# Nanobody design against an Enterobacterales DUF4123 protein

Target, a DUF4123 domain-containing protein or one domain of it: MHHLTTEQLADIPAKRLYALVCGLQYERAFGRELSYDKETVLPLFNTFPDTQIAWAGPWLINIADMPEREDELIQLEQQFPAVSWLETRTDFTVLAAHLASLLNILLDDGQVALFRYYDPGVLHSINTILSEEQRAHFLMGIEQWHYRHNGEHFTLTPFDTVQEKR

Starting nanobody, 122 residues: DVQLVESGGGSVQAGGSLRLSCAASGRTDGILMMAWFRQAPGKEREFVVAIFLDGGRTSYADSVKGRFTISVDNAKDTVYLQMNSLKPEDTAVYYCAALLPNPGGGVSKMYWGLGTQVTVSS

Structure prediction before any mutation:
Amino acid sequence: MHHLTTEQLADIPAKRLYALVCGLQYERAFGRELSYDKETVLPLFNTFPDTQIAWAGPWLINIADMPEREDELIQLEQQFPAVSWLETRTDFTVLAAHLASLLNILLDDGQVALFRYYDPGVLHSINTILSEEQRAHFLMGIEQWHYRHNGEHFTLTPFDTVQEKR
Amino acid sequence: DVQLVESGGGSVQAGGSLRLSCAASGRTDGILMMAWFRQAPGKEREFVVAIFLDGGRTSYADSVKGRFTISVDNAKDTVYLQMNSLKPEDTAVYYCAALLPNPGGGVSKMYWGLGTQVTVSS
């Protein structure tokens, strides 16, 4: 059994808060589009359906480095099924790349489909949509994923699919 | 599933206008977005315009902005593309597309029409 030294513990990254936001519903609520910022606000559409509609797709927002945005997103979350929150030690750009890679699913007939996990209603159905192996990959590097569905709060974790509450 | 049928293509001289139509049939109630793409010979298919059916917000490619206008009928199963001030570089096969969730709702698939030819001569 290996023991971690104090130096090894100091190298463990801090857990940070991110928001996953539907761009279409954000624009609907506030009359303006989310704006790209390489360090805090990234669009996740980069191939399918098309990069030119990325404004309307999912966006990842680094709340830890942009806390002023949080109140606005809480308001959006209360209006539309458009926001979820991720807590993780994974770096922002690594998390964004992982999430972007999950948007496009190759079907058995060779066509590409869009997995709309940025809609909390879709996220709530994850256990019926994904196999256990797919779910484990989906939640890789994500410690907690919080969302609201029908007025209730839920949390996904990588370890237990039986924790969903009604 | 949804079927998409384009019409209204043809030949015009530069500066002219055409109006394309796309009629959707089948499982149309859940369509999230309808769009037009185009493909010129020897080129990859490129985005032209999309309309999101909930709320009616649109997105246009820079090359067509101000010249093309997308609209949808009241039943939201037919989309139109008004193309004005046409240029030779607009020559392409124009495809209608619709983004529709599968019956389980978690995964959305793009459905395509067979396309209609637009030819703009100088």
């Amino acid at each position: 059994m290996h023991h971690l030294t104090t130096e090894q513990l100091a190298d463990i990254p801090a857990k940070r808060l991110y928001a996953l936001v539907c761009g279409l519903q954000y624009e609907r609520a506030f009359g303006r589009e989310l704006s790209y910022d390489k360090e805090t606000v990234l669009p996740l559409f980069n191939t399918f359906p098309d990069t030119q509609i990325a404004w309307a797709g999912p966006w990842l927002i680094n709340i830890a480095d942009m806390p002023e945005r949080e109140d606005e997103l809480i308001q959006l979350e209360q209006q539309f099924p458009a926001v979820s929150w991720l807590e993780t030690r994974t770096d922002f750009t690594v998390l964004a790349a992982h999430l972007a890679s999950l948007l496009n699913i190759l079907l058995d007939d060779g066509q590409v489909a869009l997995f709309r996990y940025y809609d909390p209603g879709v996220l709530h159905s994850i256990n019926t949509i994904l196999s256990e192996e797919q779910r484990a990959h989906f939640l890789m590097g994500i410690e907690q994923w919080h969302y609201r569905h029908n007025g209730e709060h839920f949390t996904l974790t990588p370890f237990d699919t039986v924790q969903e509450k009604r | 599933d949804v079927q998409l049928v384009e019409s209204g293509g043809g030949s015009v001289q530069a500066g002219g206008s055409l109006r394309l139509s796309c009629a959707a049939s089948g499982r149309t109630d859940g369509i999230l977005m309808m769009a037009w793409f185009r493909q010129a010979p020897g080129k990859e298919r490129e985005f032209v315009v999309a309309i999101f059916l909930d709320g009616g917000r649109t997105s246009y490619a820079d090359s067509v902005k101000g010249r093309f206008t997308i609209s949808v009928d009241n039943a939201k199963d037919t989309v139109y593309l008004q193309m004005n001030s046409l240029k030779p570089e607009d020559t392409a096969v124009y495809y209608c597309a619709a983004l529709l969730p599968n019956p389980g709702g978690g995964v959305s698939k793009m459905y395509w029409g067979l396309g209609t030819q637009v030819t703009v001569s100088s």

Numbering is sequential along each chain, not by antibody convention. All structures and outcomes here come from computation, not measurement.

The binder's CDR2 loop covers target L24, I53, W55 and A56, a hydrophobic patch bordered by charged E27, R28 and E33. CDR3 pairs its backbone with target L114 and R116, along a strand and the loop following it. Binder framework residue F47 rests on target D50, Q52 and I53. Each variant is compared with its parent sequence, the best design up to that point.

## The CDR2 patch and the CDR3 strand

The first variant combines A to Q at position 50, G to V at position 106 and S to D at position 108, and is strongly disfavored by the calculation. No reliable pose emerges. In the parent, binder A50 grazes target I53, while G106 and S108 hydrogen-bond to the backbone of target R116 and L114, respectively. Added bulk or charge may disturb that pairing.

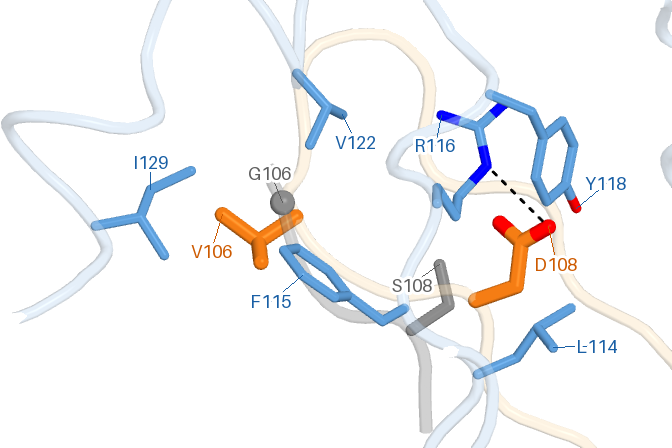
G to V at position 106 and S to D at position 108, with old side chains gray, new ones orange and target residues, including L114 and R116, blue. Here and below, any dashes link polar atoms that lie close in one sampled model; the text goes by what most predictions agree on, which may be fewer bonds.

With F to Q at position 52 and S to Q at position 59, the design is far inferior by the score and cannot be placed dependably. Binder F52 normally covers target L24, I53, W55 and A56, and binder S59 hydrogen-bonds to target W55 and the Q52 backbone. Polar glutamine is probably a poor substitute for a ring on this patch.

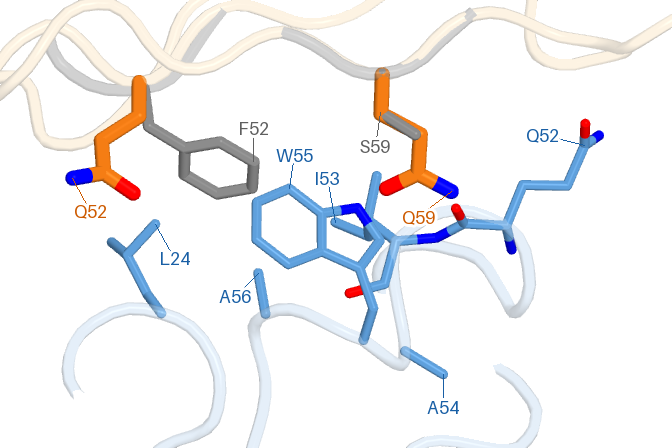
F to Q at position 52 and S to Q at position 59, overlaid on the parent's pose beside target L24, I53 and W55.

The calculation disfavors D to S at position 54, G to P at position 104 and K to I at position 109 together. Binder S54 gives up the salt bridge to target R28. Binder I109 still touches target L107 but cannot pair with its neighbor D109. Position 104 makes no lasting contact either way, so the lost charge pairs are the likelier cause.

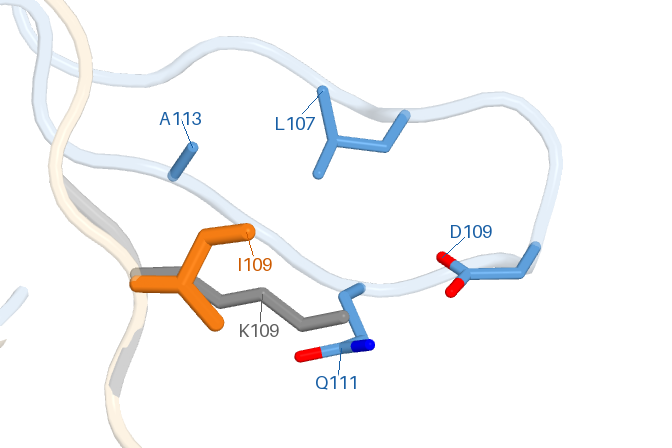
K to I at position 109, near target L107 and D109.

F to I at position 52 with R to K at position 57 is far inferior by the score. Binder I52 keeps target L24 and W55 but loses I53 and A56. Lysine retains the salt bridge to target E27 but not E33. Preserving hydrophobicity and charge seems insufficient without the original reach.

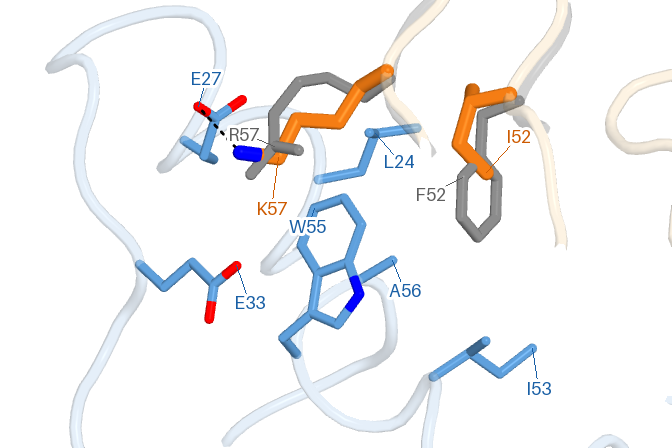
F to I at position 52 and R to K at position 57, with target L24, E27, E33 and W55.

A to M at position 50 plus V to D at position 107 is heavily disfavored, and yields no trustworthy pose. Binder V107 lies against target A113, where burying a carboxylate would probably be costly, although methionine could also crowd target I53. The starting design remains the parent sequence.

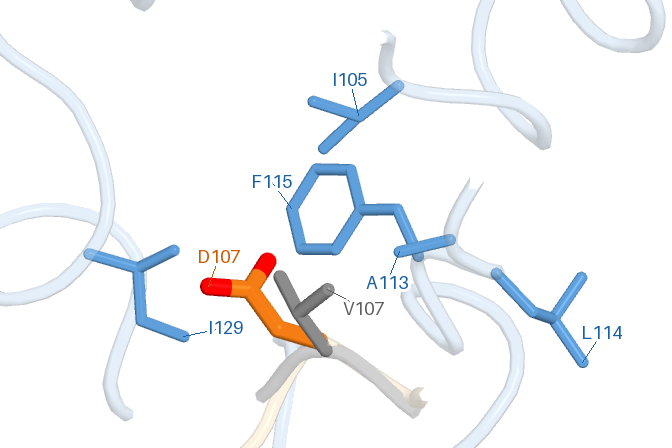
V to D at position 107, overlaid on the parent's pose near target A113 and F115.

P to E at position 103 with V to I at position 107 is favored by the calculation, and both are carried forward. Isoleucine keeps valine's contact with target A113 and extends to F115. Neither residue at position 103 holds a contact, so fuller hydrophobic packing is the more plausible explanation.

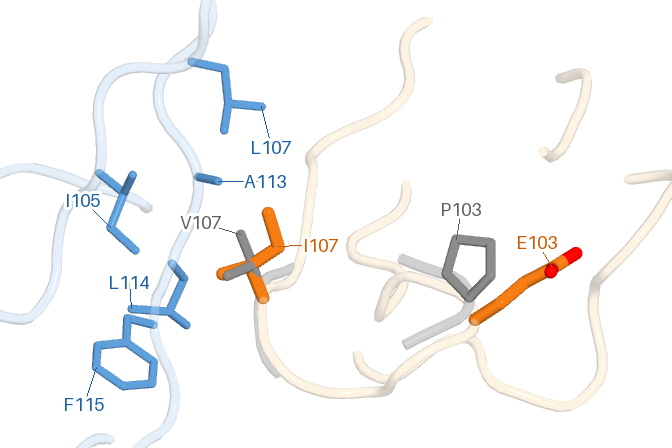
V to I at position 107 and P to E at position 103, with target A113 and F115.

## Around target W55 and the neighboring helix

Combining F to V at position 52 and S to M at position 59 gives a variant far inferior by the score. Valine loses target I53 and A56. Methionine leans on target I53 and W55 but forfeits serine's hydrogen bonds. CDR3 hydrogen bonds gained with target R116 evidently do not compensate.

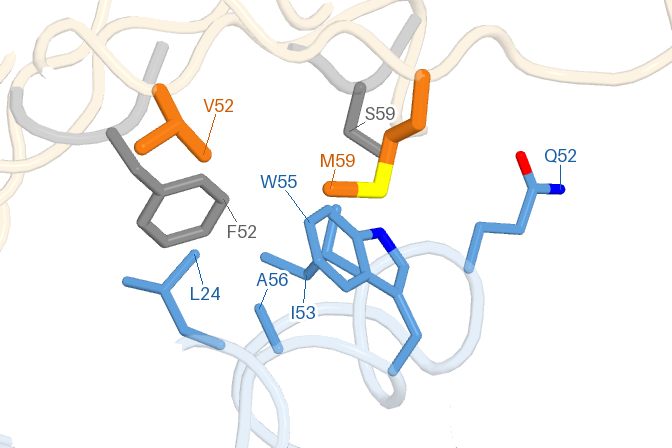
F to V at position 52 and S to M at position 59, with target I53, W55 and A56.

The calculation strongly disfavors R to H at position 57 with T to Q at position 58. Histidine touches target L24 and W55 and hydrogen-bonds to E27, but the salt bridges to target E27 and E33 disappear. Position 58 loses only a glancing contact with target W55. A shorter, mostly neutral side chain at position 57 probably suits this acidic border poorly.

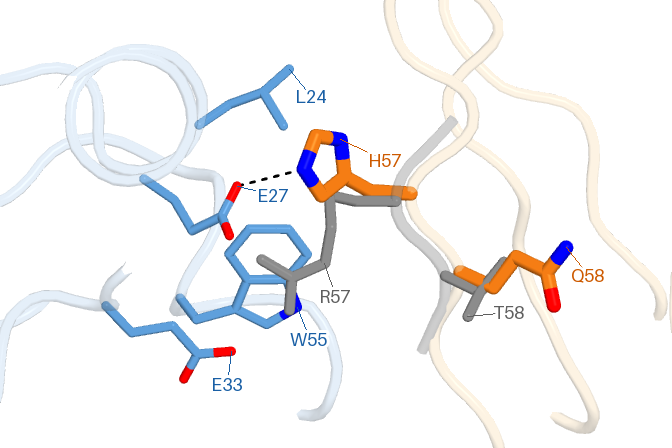
R to H at position 57 and T to Q at position 58, with target E27, E33 and W55.

L to D at position 32 with G to I at position 55 is superior by the score and becomes the parent sequence. Binder I55 reaches target L24 and R28, where glycine has no stable contact. Position 32 releases target R116, while binder G106 and S108 regain hydrogen bonds to it. Either the added helix coverage or this rearrangement could contribute.

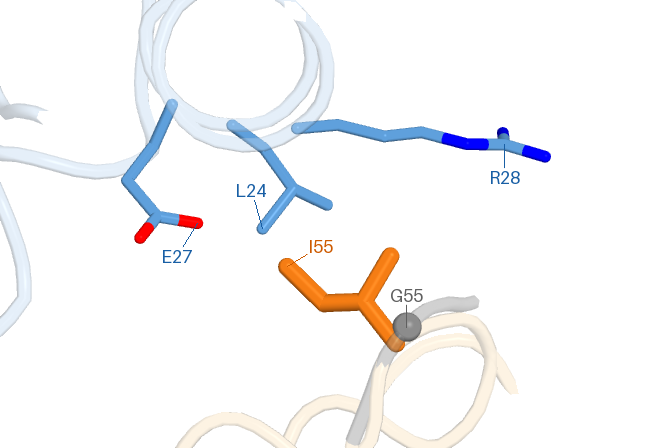
G to I at position 55, beside target L24, E27 and R28.

## The strand edge and target R116

L to R at position 99 with K to I at position 109 is disfavored by the calculation. Binder R99 only skims target F45, I53 and L114, adding little to leucine's faint contact with the last. Binder I109 again sacrifices the salt bridge to target D109, a plausible cost, though contacts also shift elsewhere.

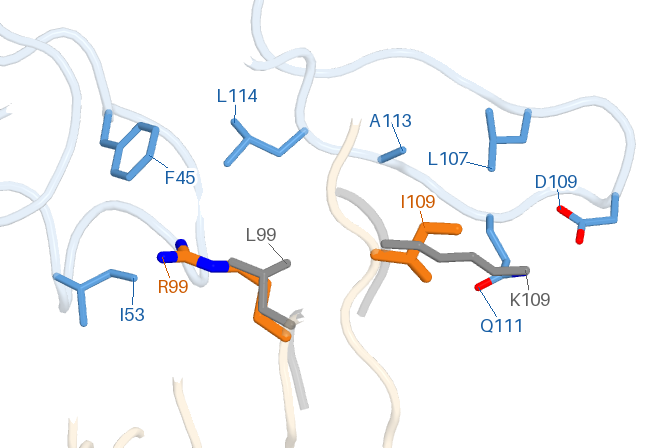
L to R at position 99 and K to I at position 109, with target F45, D109 and L114.

Pairing L to R at position 99 with P to I at position 101 leaves the score about level, and the parent stays. Arginine remains marginal. Binder I101 meets target R116 more fully than proline does, while binder I107 trades target L114 and F115 for L107. Arginine's apparent tolerance here points toward position 109 in the preceding variant, without proving it.

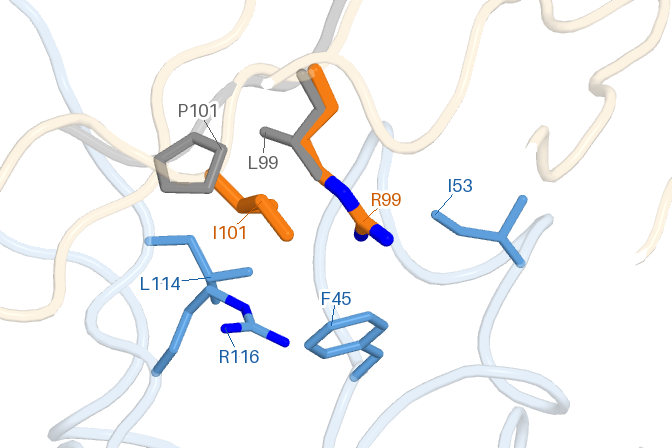
L to R at position 99 and P to I at position 101, with target L114 and R116.

F to L at position 52, G to N at position 106 and I to V at position 107 are together far inferior by the score. Binder N106 keeps the backbone bond to target R116 and adds I129, and valine preserves isoleucine's contacts. The visible losses lie in CDR2, making it the likelier source: leucine misses target I53, and binder S59 no longer hydrogen-bonds to target W55.

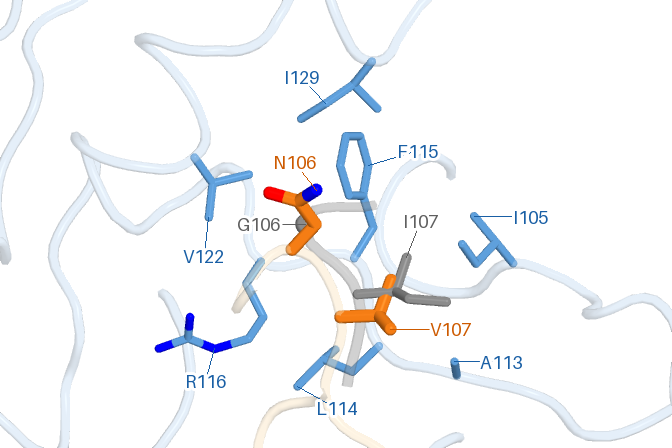
G to N at position 106 and I to V at position 107, with target F115, R116 and I129.

## The helical rims and the CDR3 loop

The calculation favors I to Y at position 55, P to A at position 101 and G to L at position 105, and all enter the parent sequence. Tyrosine keeps the packing against target L24 and R28, adding hydrogen bonds to their backbones and to E27. Binder D54 also gains a hydrogen bond to target Q25. Positions 101 and 105 remain peripheral, so tyrosine's combination of ring and hydroxyl probably matters most.

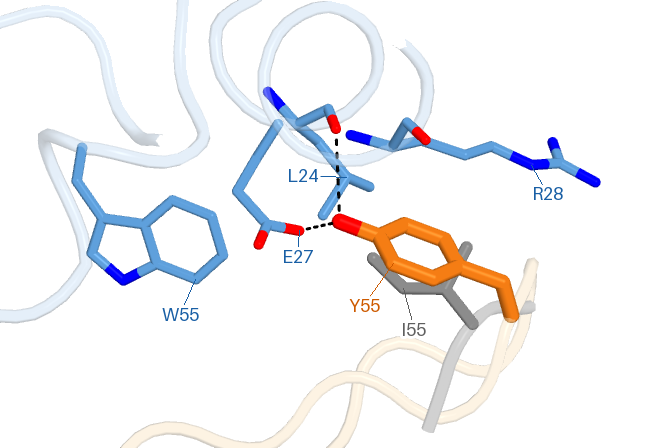
I to Y at position 55, with target L24, E27 and R28.

D to S at position 32, L to K at position 99 and I to L at position 107 make a strongly disfavored variant. Leucine retains none of isoleucine's packing against target L107, A113 and F115, while positions 32 and 99 have little contact before or after. Framework contacts with target D50 and the salt bridge to target R28 also vanish, suggesting a shifted pose that cannot be assigned to one replacement.

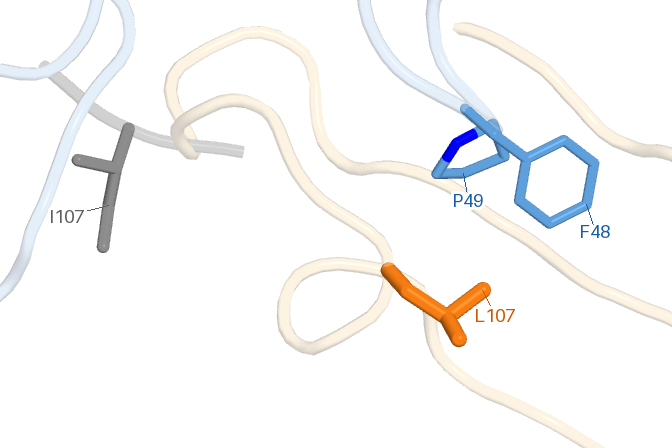
I to L at position 107, with the old binder overlaid on the new pose near target F48 and P49.

L to T at position 105 with G to R at position 106 is inferior by the score. Position 105 still only brushes target I129. Arginine forms a salt bridge with target D119 and touches V122, but binder positions 102, 106 and 108 lose their hydrogen bonds to target R116. The new contacts, including a salt bridge from binder D32 to target R116, seem not to repay that loss.

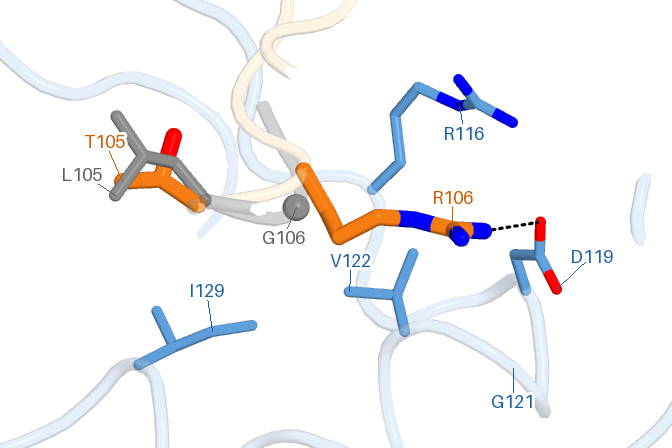
L to T at position 105 and G to R at position 106, with target R116, D119 and V122.

## The interface as a whole

The best design is far superior to the start by the score and has a confidently predicted interface. It carries D32, Y55, A101, E103, L105 and I107.

Its sequence: DVQLVESGGGSVQAGGSLRLSCAASGRTDGIDMMAWFRQAPGKEREFVVAIFLDYGRTSYADSVKGRFTISVDNAKDTVYLQMNSLKPEDTAVYYCAALLANEGLGISKMYWGLGTQVTVSS

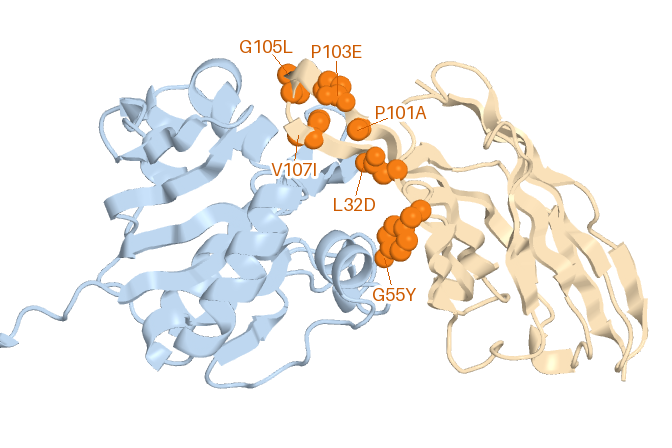
The final complex, with the target pale blue, the binder pale orange and side chains that differ from the start as orange spheres.

In CDR2, the predictions favor aromatic F52 on the hydrophobic patch and Y55 for packing and hydrogen bonding along the helix. Around them, they favor binder R57 opposite target E27 and E33, acidic D54 opposite target R28, and small, polar S59 beside target W55.

In CDR3, they favor G106 and S108 for backbone pairing, and hydrophobic I107 against target A113 and F115. Binder K109 appears preferable to isoleucine, although its salt bridge is absent from the final model. Binder M33, F37, F47 and M110 cover the target loop around F48 to I53, but their replacement is untested.

The predictions argue against smaller or polar residues at position 52, shorter ones at 57, longer ones at 59, aspartate or leucine at 107, and side chains at 106. Because every variant combines replacements, these preferences for individual positions remain inferences.